User: The target is the flagellar secretion chaperone FliS from Spirochaetota: MSDAYTQYKETQILTASPAKLLLMLYDGAINAMESALAIMSDKTKYDKVNTHLIKAQDIIGELMSSINFDIKGELPQSLQSLYAYMLKKLMEGNFRKQKEPIQEVLKFMKDLRETWGIAAQQTGNLAPNTNNSQQVSSLNISG

The starting binder is a nanobody: DVQLQASGGGSVQAGGSLRLSCVASQNIDDFYFVGWYRQVPGSQRERVALIFEDVTVYAGSVEGRFTISRDNAKNSIYLQMNNLKPEDSAVYYCRASRGGHYWGQGTQVTVSS

Backbone model:
Amino acid sequence: MSDAYTQYKETQILTASPAKLLLMLYDGAINAMESALAIMSDKTKYDKVNTHLIKAQDIIGELMSSINFDIKGELPQSLQSLYAYMLKKLMEGNFRKQKEPIQEVLKFMKDLRETWGIAAQQTGNLAPNTNNSQQVSSLNISG
Amino acid sequence: DVQLQASGGGSVQAGGSLRLSCVASQNIDDFYFVGWYRQVPGSQRERVALIFEDVTVYAGSVEGRFTISRDNAKNSIYLQMNNLKPEDSAVYYCRASRGGHYWGQGTQVTVSS
């Protein structure tokens, strides 16, 4: 088996669709916020709380920078405003070491994650060769 | 703070290849985002390729032609660009994220028909 064939297989295994990336970003942010909340009452772990919350903020920043404004209607602007709100609340919660702002963002992220997951499943169940641009466009992810 | 230095841009004819390099001033082993973006003046910066954890994603317009990679031992991020088209002409920026988003200064790629 040639090196080229092996490299193609490895690339295919590691390469995710834009829709899959969107769900992975949501899951990454959710997991980071949950990890922060789990240890947030322990002052000796505030460095780790900060690390987790900054990861969540970076992921939400990536989601915000990836919004596809070519989609017609109010969805792109509404989504941008929501992500900006989430970033503000996470910074507030991290600065004050308060759980409530983080729990609010976590609820929004879980609700949106569920919505995107349903949409992704309806496009033919995310087959590895999905070039279903219609569903990718409806997930509002650029690229 | 992390500084990113991008290089490898230039002029090439359609169908040609270029390899972009981005060297970080610090160890990048634990960065959870590394990627390449591009921008044509007057347009939004577009994500071209991204590594997030163990997964790689490409813009549809470059899939199969471009390959992103990282070499943690050299603190470097690469973009191999094959079969270049005039619409690939842009300033290309590398990006890395850990506790903040860091951007390279950009390197110009110009593809002539």
């Amino acid at each position: 088996m040639s090196d080229a064939y092996t490299q193609y297989k490895e690339t295919q295994i590691l390469t995710a669709s834009p829709a899959k990336l969107l769900l992975m970003l949501y899951d990454g942010a959710i997991n980071a916020m949950e990890s922060a909340l789990a240890i947030m009452s322990d002052k000796t772990k505030y460095d780790k709380v900060n690390t987790h919350l900054i990861k969540a903020q970076d992921i939400i920043g990536e989601l915000m920078s990836s919004i596809n404004f070519d989609i017609k209607g109010e969805l792109p602007q509404s989504l941008q405003s929501l992500y900006a709100y989430m970033l503000k609340k996470l910074m507030e919660g991290n600065f004050r070491k308060q759980k409530e702002p983080i729990q609010e963002v976590l609820k929004f992220m879980k609700d949106l994650r569920e919505t995107w997951g349903i949409a992704a499943q309806q496009t033919g169940n995310l087959a590895p060769n999905t070039n279903n641009s219609q569903q990718v466009s409806s997930l509002n992810i650029s690229g | 703070d992390v500084q990113l230095q991008a290089s490898g841009g230039g002029s090439v004819q359609a169908g040609g290849s270029l390899r972009l390099s981005c060297v970080a001033s610090q160890n990048i082993d634990d960065f959870y985002f590394v990627g390449w973006y591009r921008q044509v003046p007057g347009s939004q910066r577009e994500r071209v390729a991204l590594i997030f954890e163990d997964v790689t994603v490409y813009a549809g317009s470059v899939e199969g032609r471009f390959t992103i990679s990282r070499d943690n031992a050299k603190n470097s991020i690469y973009l191999q660009m094959n079969n270049l088209k005039p619409e690939d002409s842009a300033v290309y920026y590398c990006r890395a994220s850990r506790g903040g988003h860091y951007w390279g200064q950009g390197t110009q790629v110009t593809v002539s028909s």

Where does it sit?

Expert: Against a largely helical surface of FliS, which includes hydrophobic L21, M24, L25 and I59, charged K55, D58 and E62, and a loop around L14 to A16. The structures are models, so every effect on binding is a prediction. Numbering runs sequentially along each chain, not by an antibody scheme.

User: Call the best design so far the incumbent. Binder Y32, in CDR1, lies against target K55 and D58 and hydrogen-bonds to D58. Does Y32W leave binding better or worse?

Expert: Better, by prediction, so it becomes the incumbent. W32 keeps those contacts and reaches target T51; the larger ring probably covers more of the helix.

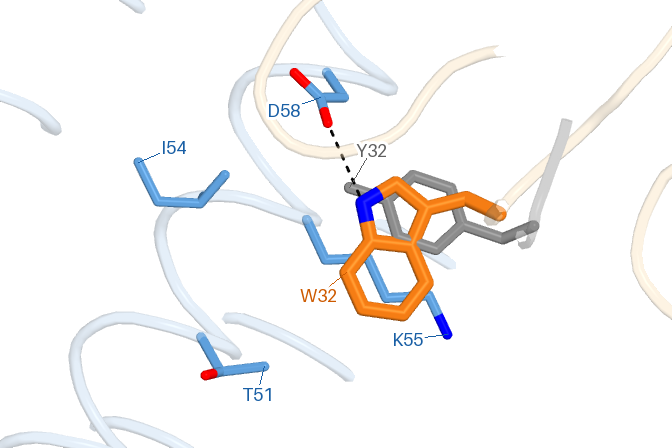
Y32W near target T51, K55 and D58, with the old side chain gray, the new one orange and target residues blue. Dashes in these pictures mark polar contacts in a single prediction; only those that persist from model to model count as bonds in the text.

User: In the binder's CDR3, S97 grazes target D58 and G99 hydrogen-bonds to it through the backbone. Any binding penalty from S97N with G99S?

Expert: Yes, a large predicted penalty, so both are dropped. The model cannot place this binder reliably. The loop may need glycine's flexibility, but the two effects cannot be separated.

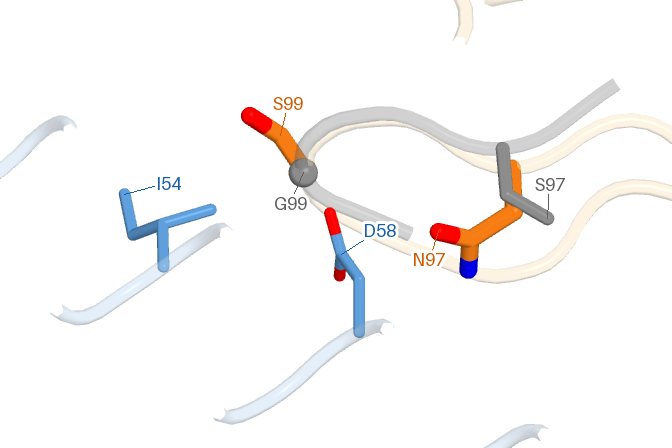
S97N and G99S near target I54 and D58.

User: Binder V55, in CDR2, rests on target M24. Which word fits binding with V55A: stronger or weaker?

Expert: Neither; it is computed to be about equal, and the incumbent stands. Alanine still touches M24, so valine's extra methyl groups seem dispensable.

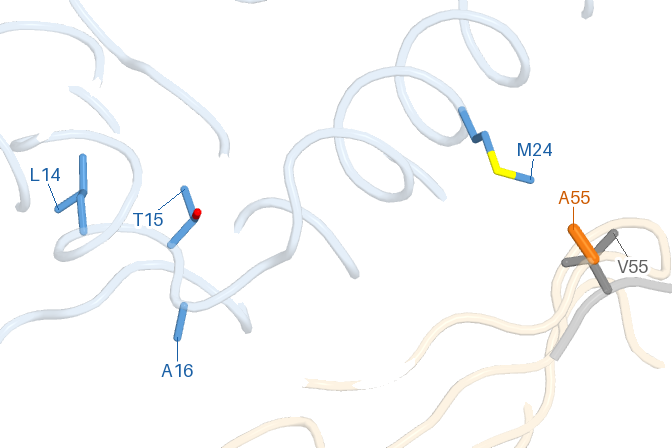
V55A near target A16 and M24.

User: Binder W32 contacts target T51, K55 and D58, and V55 touches M24. Weaker or stronger: the binder with W32T and V55A?

Expert: Much stronger in the prediction, and both are carried forward. T32 keeps a hydrogen bond to D58 and packs against D58 and I59, while A55 stays on M24. Binder F33 gains contact with target L25, though binder R47, L50 and G100 lose contacts. Since V55A alone is neutral, W32T probably drives the gain, perhaps by fitting closer to the helix.

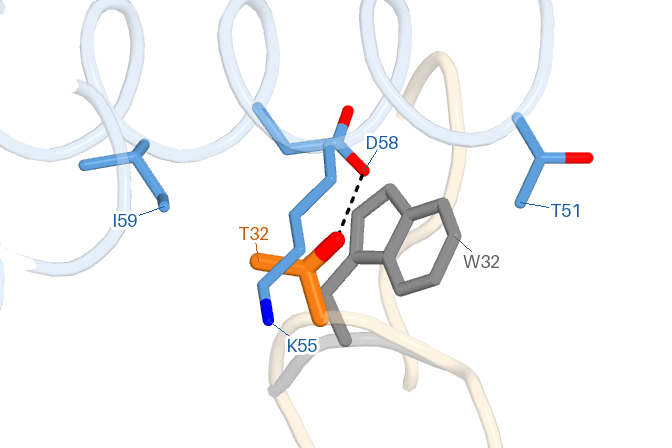
W32T near target K55, D58 and I59.

User: Binder L50, in CDR2, now only brushes target L21 and E62. Is binding worse or better with L50V?

Expert: Far worse, as modelled, so L50 stays. Valine packs against L21, but the binder shifts and its F33 loses target D58 and I59. The shorter, beta-branched side chain may disturb how the neighboring residues sit.

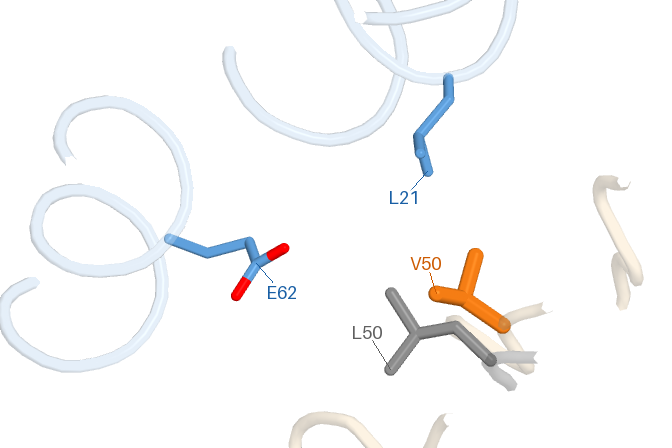
L50V near target L21 and E62.

User: Binder F52, in CDR2, contacts target M24, L25 and I59; T56 makes backbone hydrogen bonds with L14 and A16; G100 skims D58. Do F52L, T56D and G100E together improve or worsen binding?

Expert: They are predicted to worsen it greatly, and none is kept. No dependable arrangement emerges. Losing the ring or putting an acid near D58 could hurt, but no single cause is isolated.

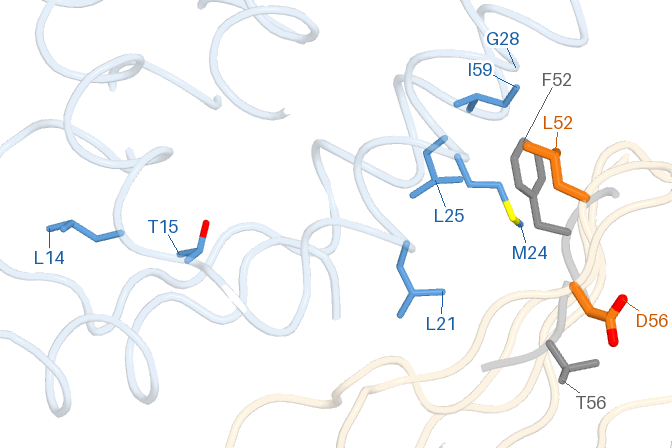
F52L and T56D near target L14, M24, L25 and I59.

User: Binder F33, in CDR1, lies across target L25, D58, I59 and E62. Tell me whether F33D binds better or worse than the incumbent.

Expert: Much worse, by prediction, so F33 stays. Aspartate gives up that packing and sits close to the negatively charged E62. Lost hydrophobic contact and repulsion likely outweigh the contacts gained elsewhere.

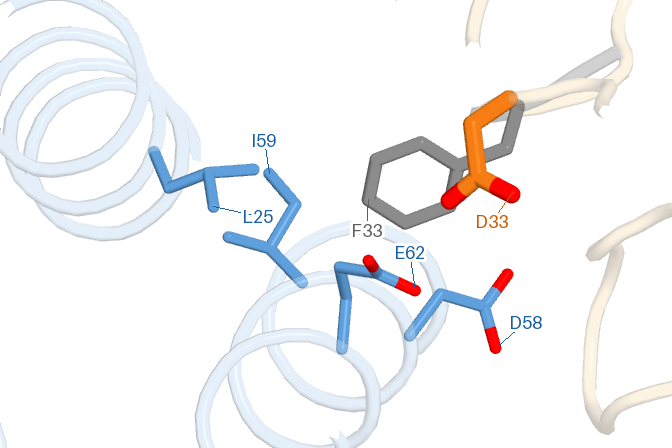
F33D near target L25, D58, I59 and E62.

User: Binder T32 hydrogen-bonds to target D58 and touches I59, L50 brushes L21 and E62, and G100 skims D58. Any binding penalty from T32A, L50I and G100R?

Expert: Yes, a heavy computed penalty; the incumbent stands. The binder's placement is too uncertain to read contacts. Alanine lacks threonine's hydroxyl and isoleucine is beta-branched like valine, but any of the three could be responsible.

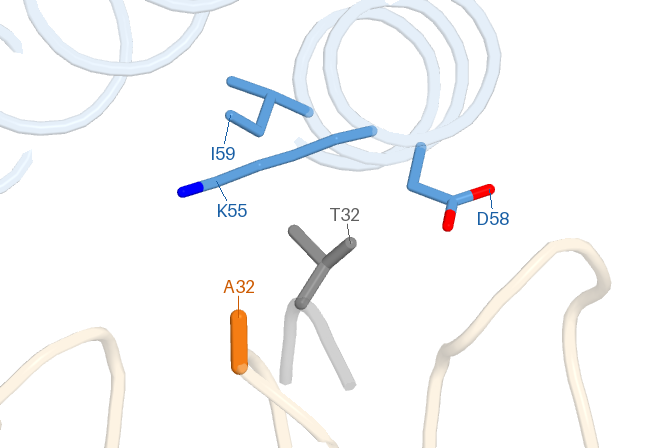
T32A near target K55, D58 and I59.

User: Binder T56 pairs its backbone with target L14 and A16, while in CDR3 S97 grazes D58 and H101 grazes E62. Pick the word for binding with T56A, S97T and H101Y: stronger or weaker?

Expert: Stronger, as predicted, and all three join the incumbent. A56 keeps the backbone bonds, T97 packs against D58, and Y101 makes no lasting target contact. Binder D54 adds a backbone hydrogen bond with target L14. Closer loop pairing and threonine's added methyl may both help, though the credit cannot be divided.

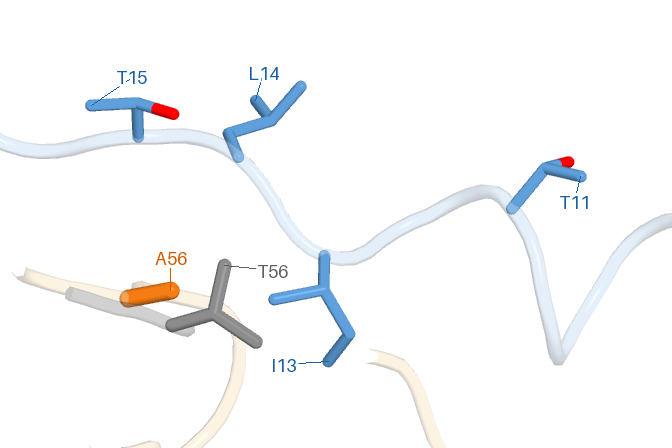
T56A near target I13, L14 and T15.

User: Binder F52 now nestles among target L21, M24, L25 and I59. Weaker or stronger with F52W?

Expert: Weaker in the model, so F52 stays. Tryptophan additionally reaches target G28 and K55, but the binder moves: its T32 loses I59 and its F33 loses D58. The bigger ring seems to gain contacts at its neighbors' expense.

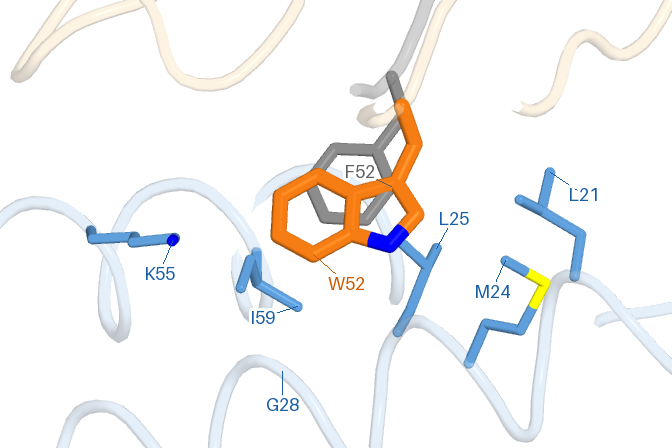
F52W near target L21, M24, L25, G28, K55 and I59.

User: Binder T32 and F33 both touch target D58 and I59, F33 also covers L25 and E62, and Y58 in CDR2 rests on T15. Is binding worse or better with T32Y, F33T and Y58E?

Expert: Far worse, by prediction, and all are discarded. Y32 lies against K55 and D58 without the hydrogen bond, T33 only grazes E62, and E58 hardly reaches T15. The binder shifts, and its E53 loses a salt bridge to target K55. Removing the F33 ring plausibly contributes, though the substitutions are confounded.

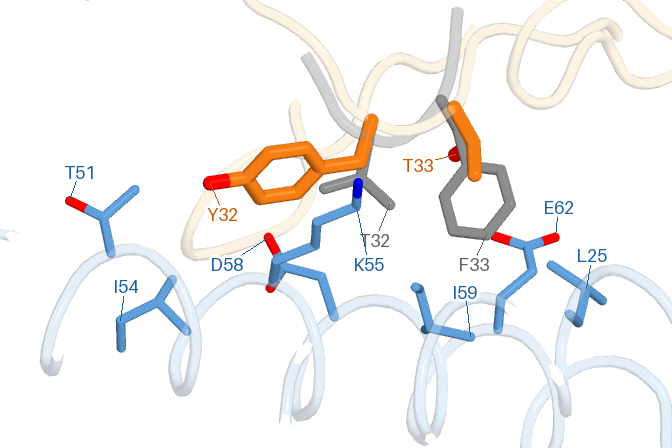
T32Y and F33T near target L25, K55, D58, I59 and E62.

User: Binder L50 brushes target E62, F52 covers the hydrophobic patch around L25, and A56 pairs with L14 and A16. Can you tell me whether L50M, F52S and A56V improve or worsen binding?

Expert: They worsen predicted binding sharply, so the incumbent stands. M50 packs against E62, S52 has no persistent contact, and V56 touches I13 instead of making the backbone bonds. The binder shifts, and its D54 also loses L14. An uncovered patch and a broken loop pairing are both plausible causes.

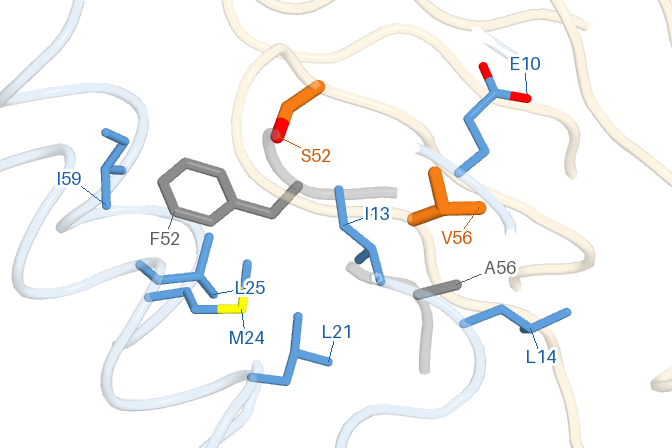
F52S and A56V near target I13, L14, L21, M24, L25 and I59.

User: Take L50M alone, where the binder's leucine just brushes target E62. Better or worse than the incumbent?

Expert: Neither; computed binding looks about equal, and L50 stays. Methionine packs against E62 to no evident benefit. This suggests that the previous design's loss comes from F52S, A56V or both.

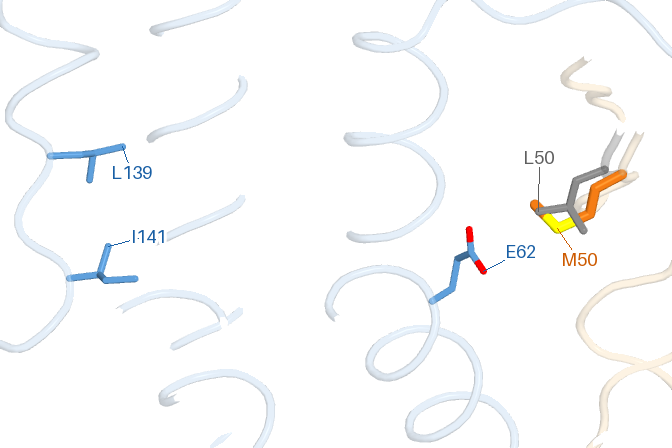
L50M near target E62, L139 and I141.

User: Binder T32 hydrogen-bonds to target D58 and packs against D58 and I59. Any binding penalty from T32Y alone?

Expert: Yes, a predicted penalty, so T32 stays. Tyrosine contacts I54, K55 and D58 but gives up the hydrogen bond and I59. Binder F33 loses target D58, and binder E53 loses its salt bridge to K55. Size alone cannot explain this position, since tryptophan outperforms tyrosine earlier; threonine's advantage may be reaching I59 while bonding to D58.

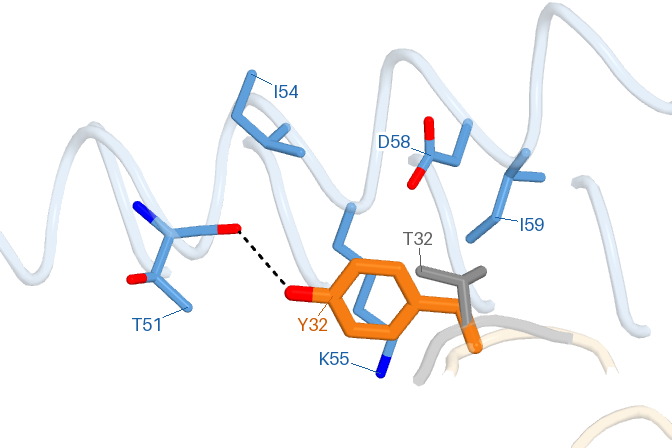
T32Y near target I54, K55, D58 and I59.

User: Binder F52 touches target L21, M24, L25 and I59, while A59 in CDR2 has no stable target contact. Is the right word for F52M with A59T stronger or weaker?

Expert: Much weaker, as modelled, and neither is kept. M52 retains L25 and I59 but loses L21 and M24, and binder T59 also makes no stable contact. Poorer coverage of the patch is the likelier cause, though A59T is not tested alone.

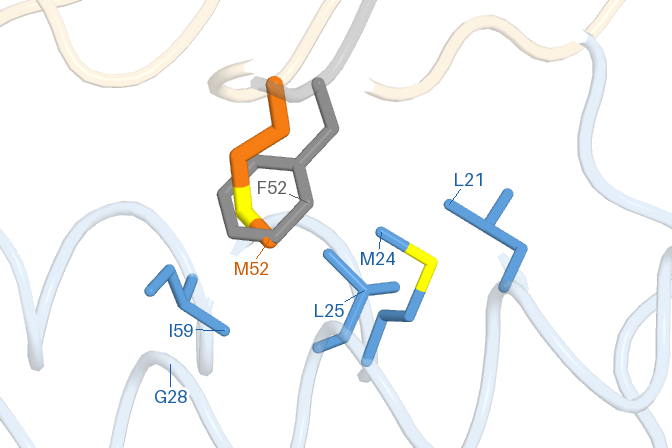
F52M near target L21, M24, L25 and I59.

User: Which design is best overall, and what does this target want?

Expert: The incumbent, which differs from the start by Y32T, V55A, T56A, S97T and H101Y: DVQLQASGGGSVQAGGSLRLSCVASQNIDDFTFVGWYRQVPGSQRERVALIFEDAAVYAGSVEGRFTISRDNAKNSIYLQMNNLKPEDSAVYYCRATRGGYYWGQGTQVTVSS

It is predicted to bind far better than the starting nanobody, with a confidently modelled interface.

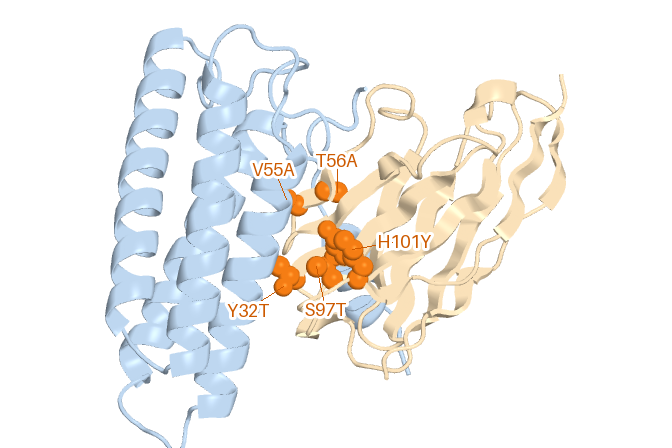
The final complex, with the target pale blue, the binder pale orange and side chains that differ from the start as orange spheres.

The predictions favor phenylalanine at binder positions 33 and 52, covering target L25 and I59, with F52 extending to L21 and M24. They favor threonine at 32, which combines a hydrogen bond to target D58 with packing against I59. Binder D54 and A56 pair with the target loop through their backbones, and alanine suffices at 55 and 56. Around this core, binder E53 and R47 form salt bridges with target K55 and E62, while binder T97 and G99 engage D58. Position 50 accepts leucine or methionine.

The predictions disfavor aspartate at 33 beside target E62, valine at 50, and a return to tyrosine at 32. Every design replacing F52 fares worse, although only tryptophan is tested alone. Added contacts are a poor trade when they pull the binder's T32 and F33 away from target D58 and I59.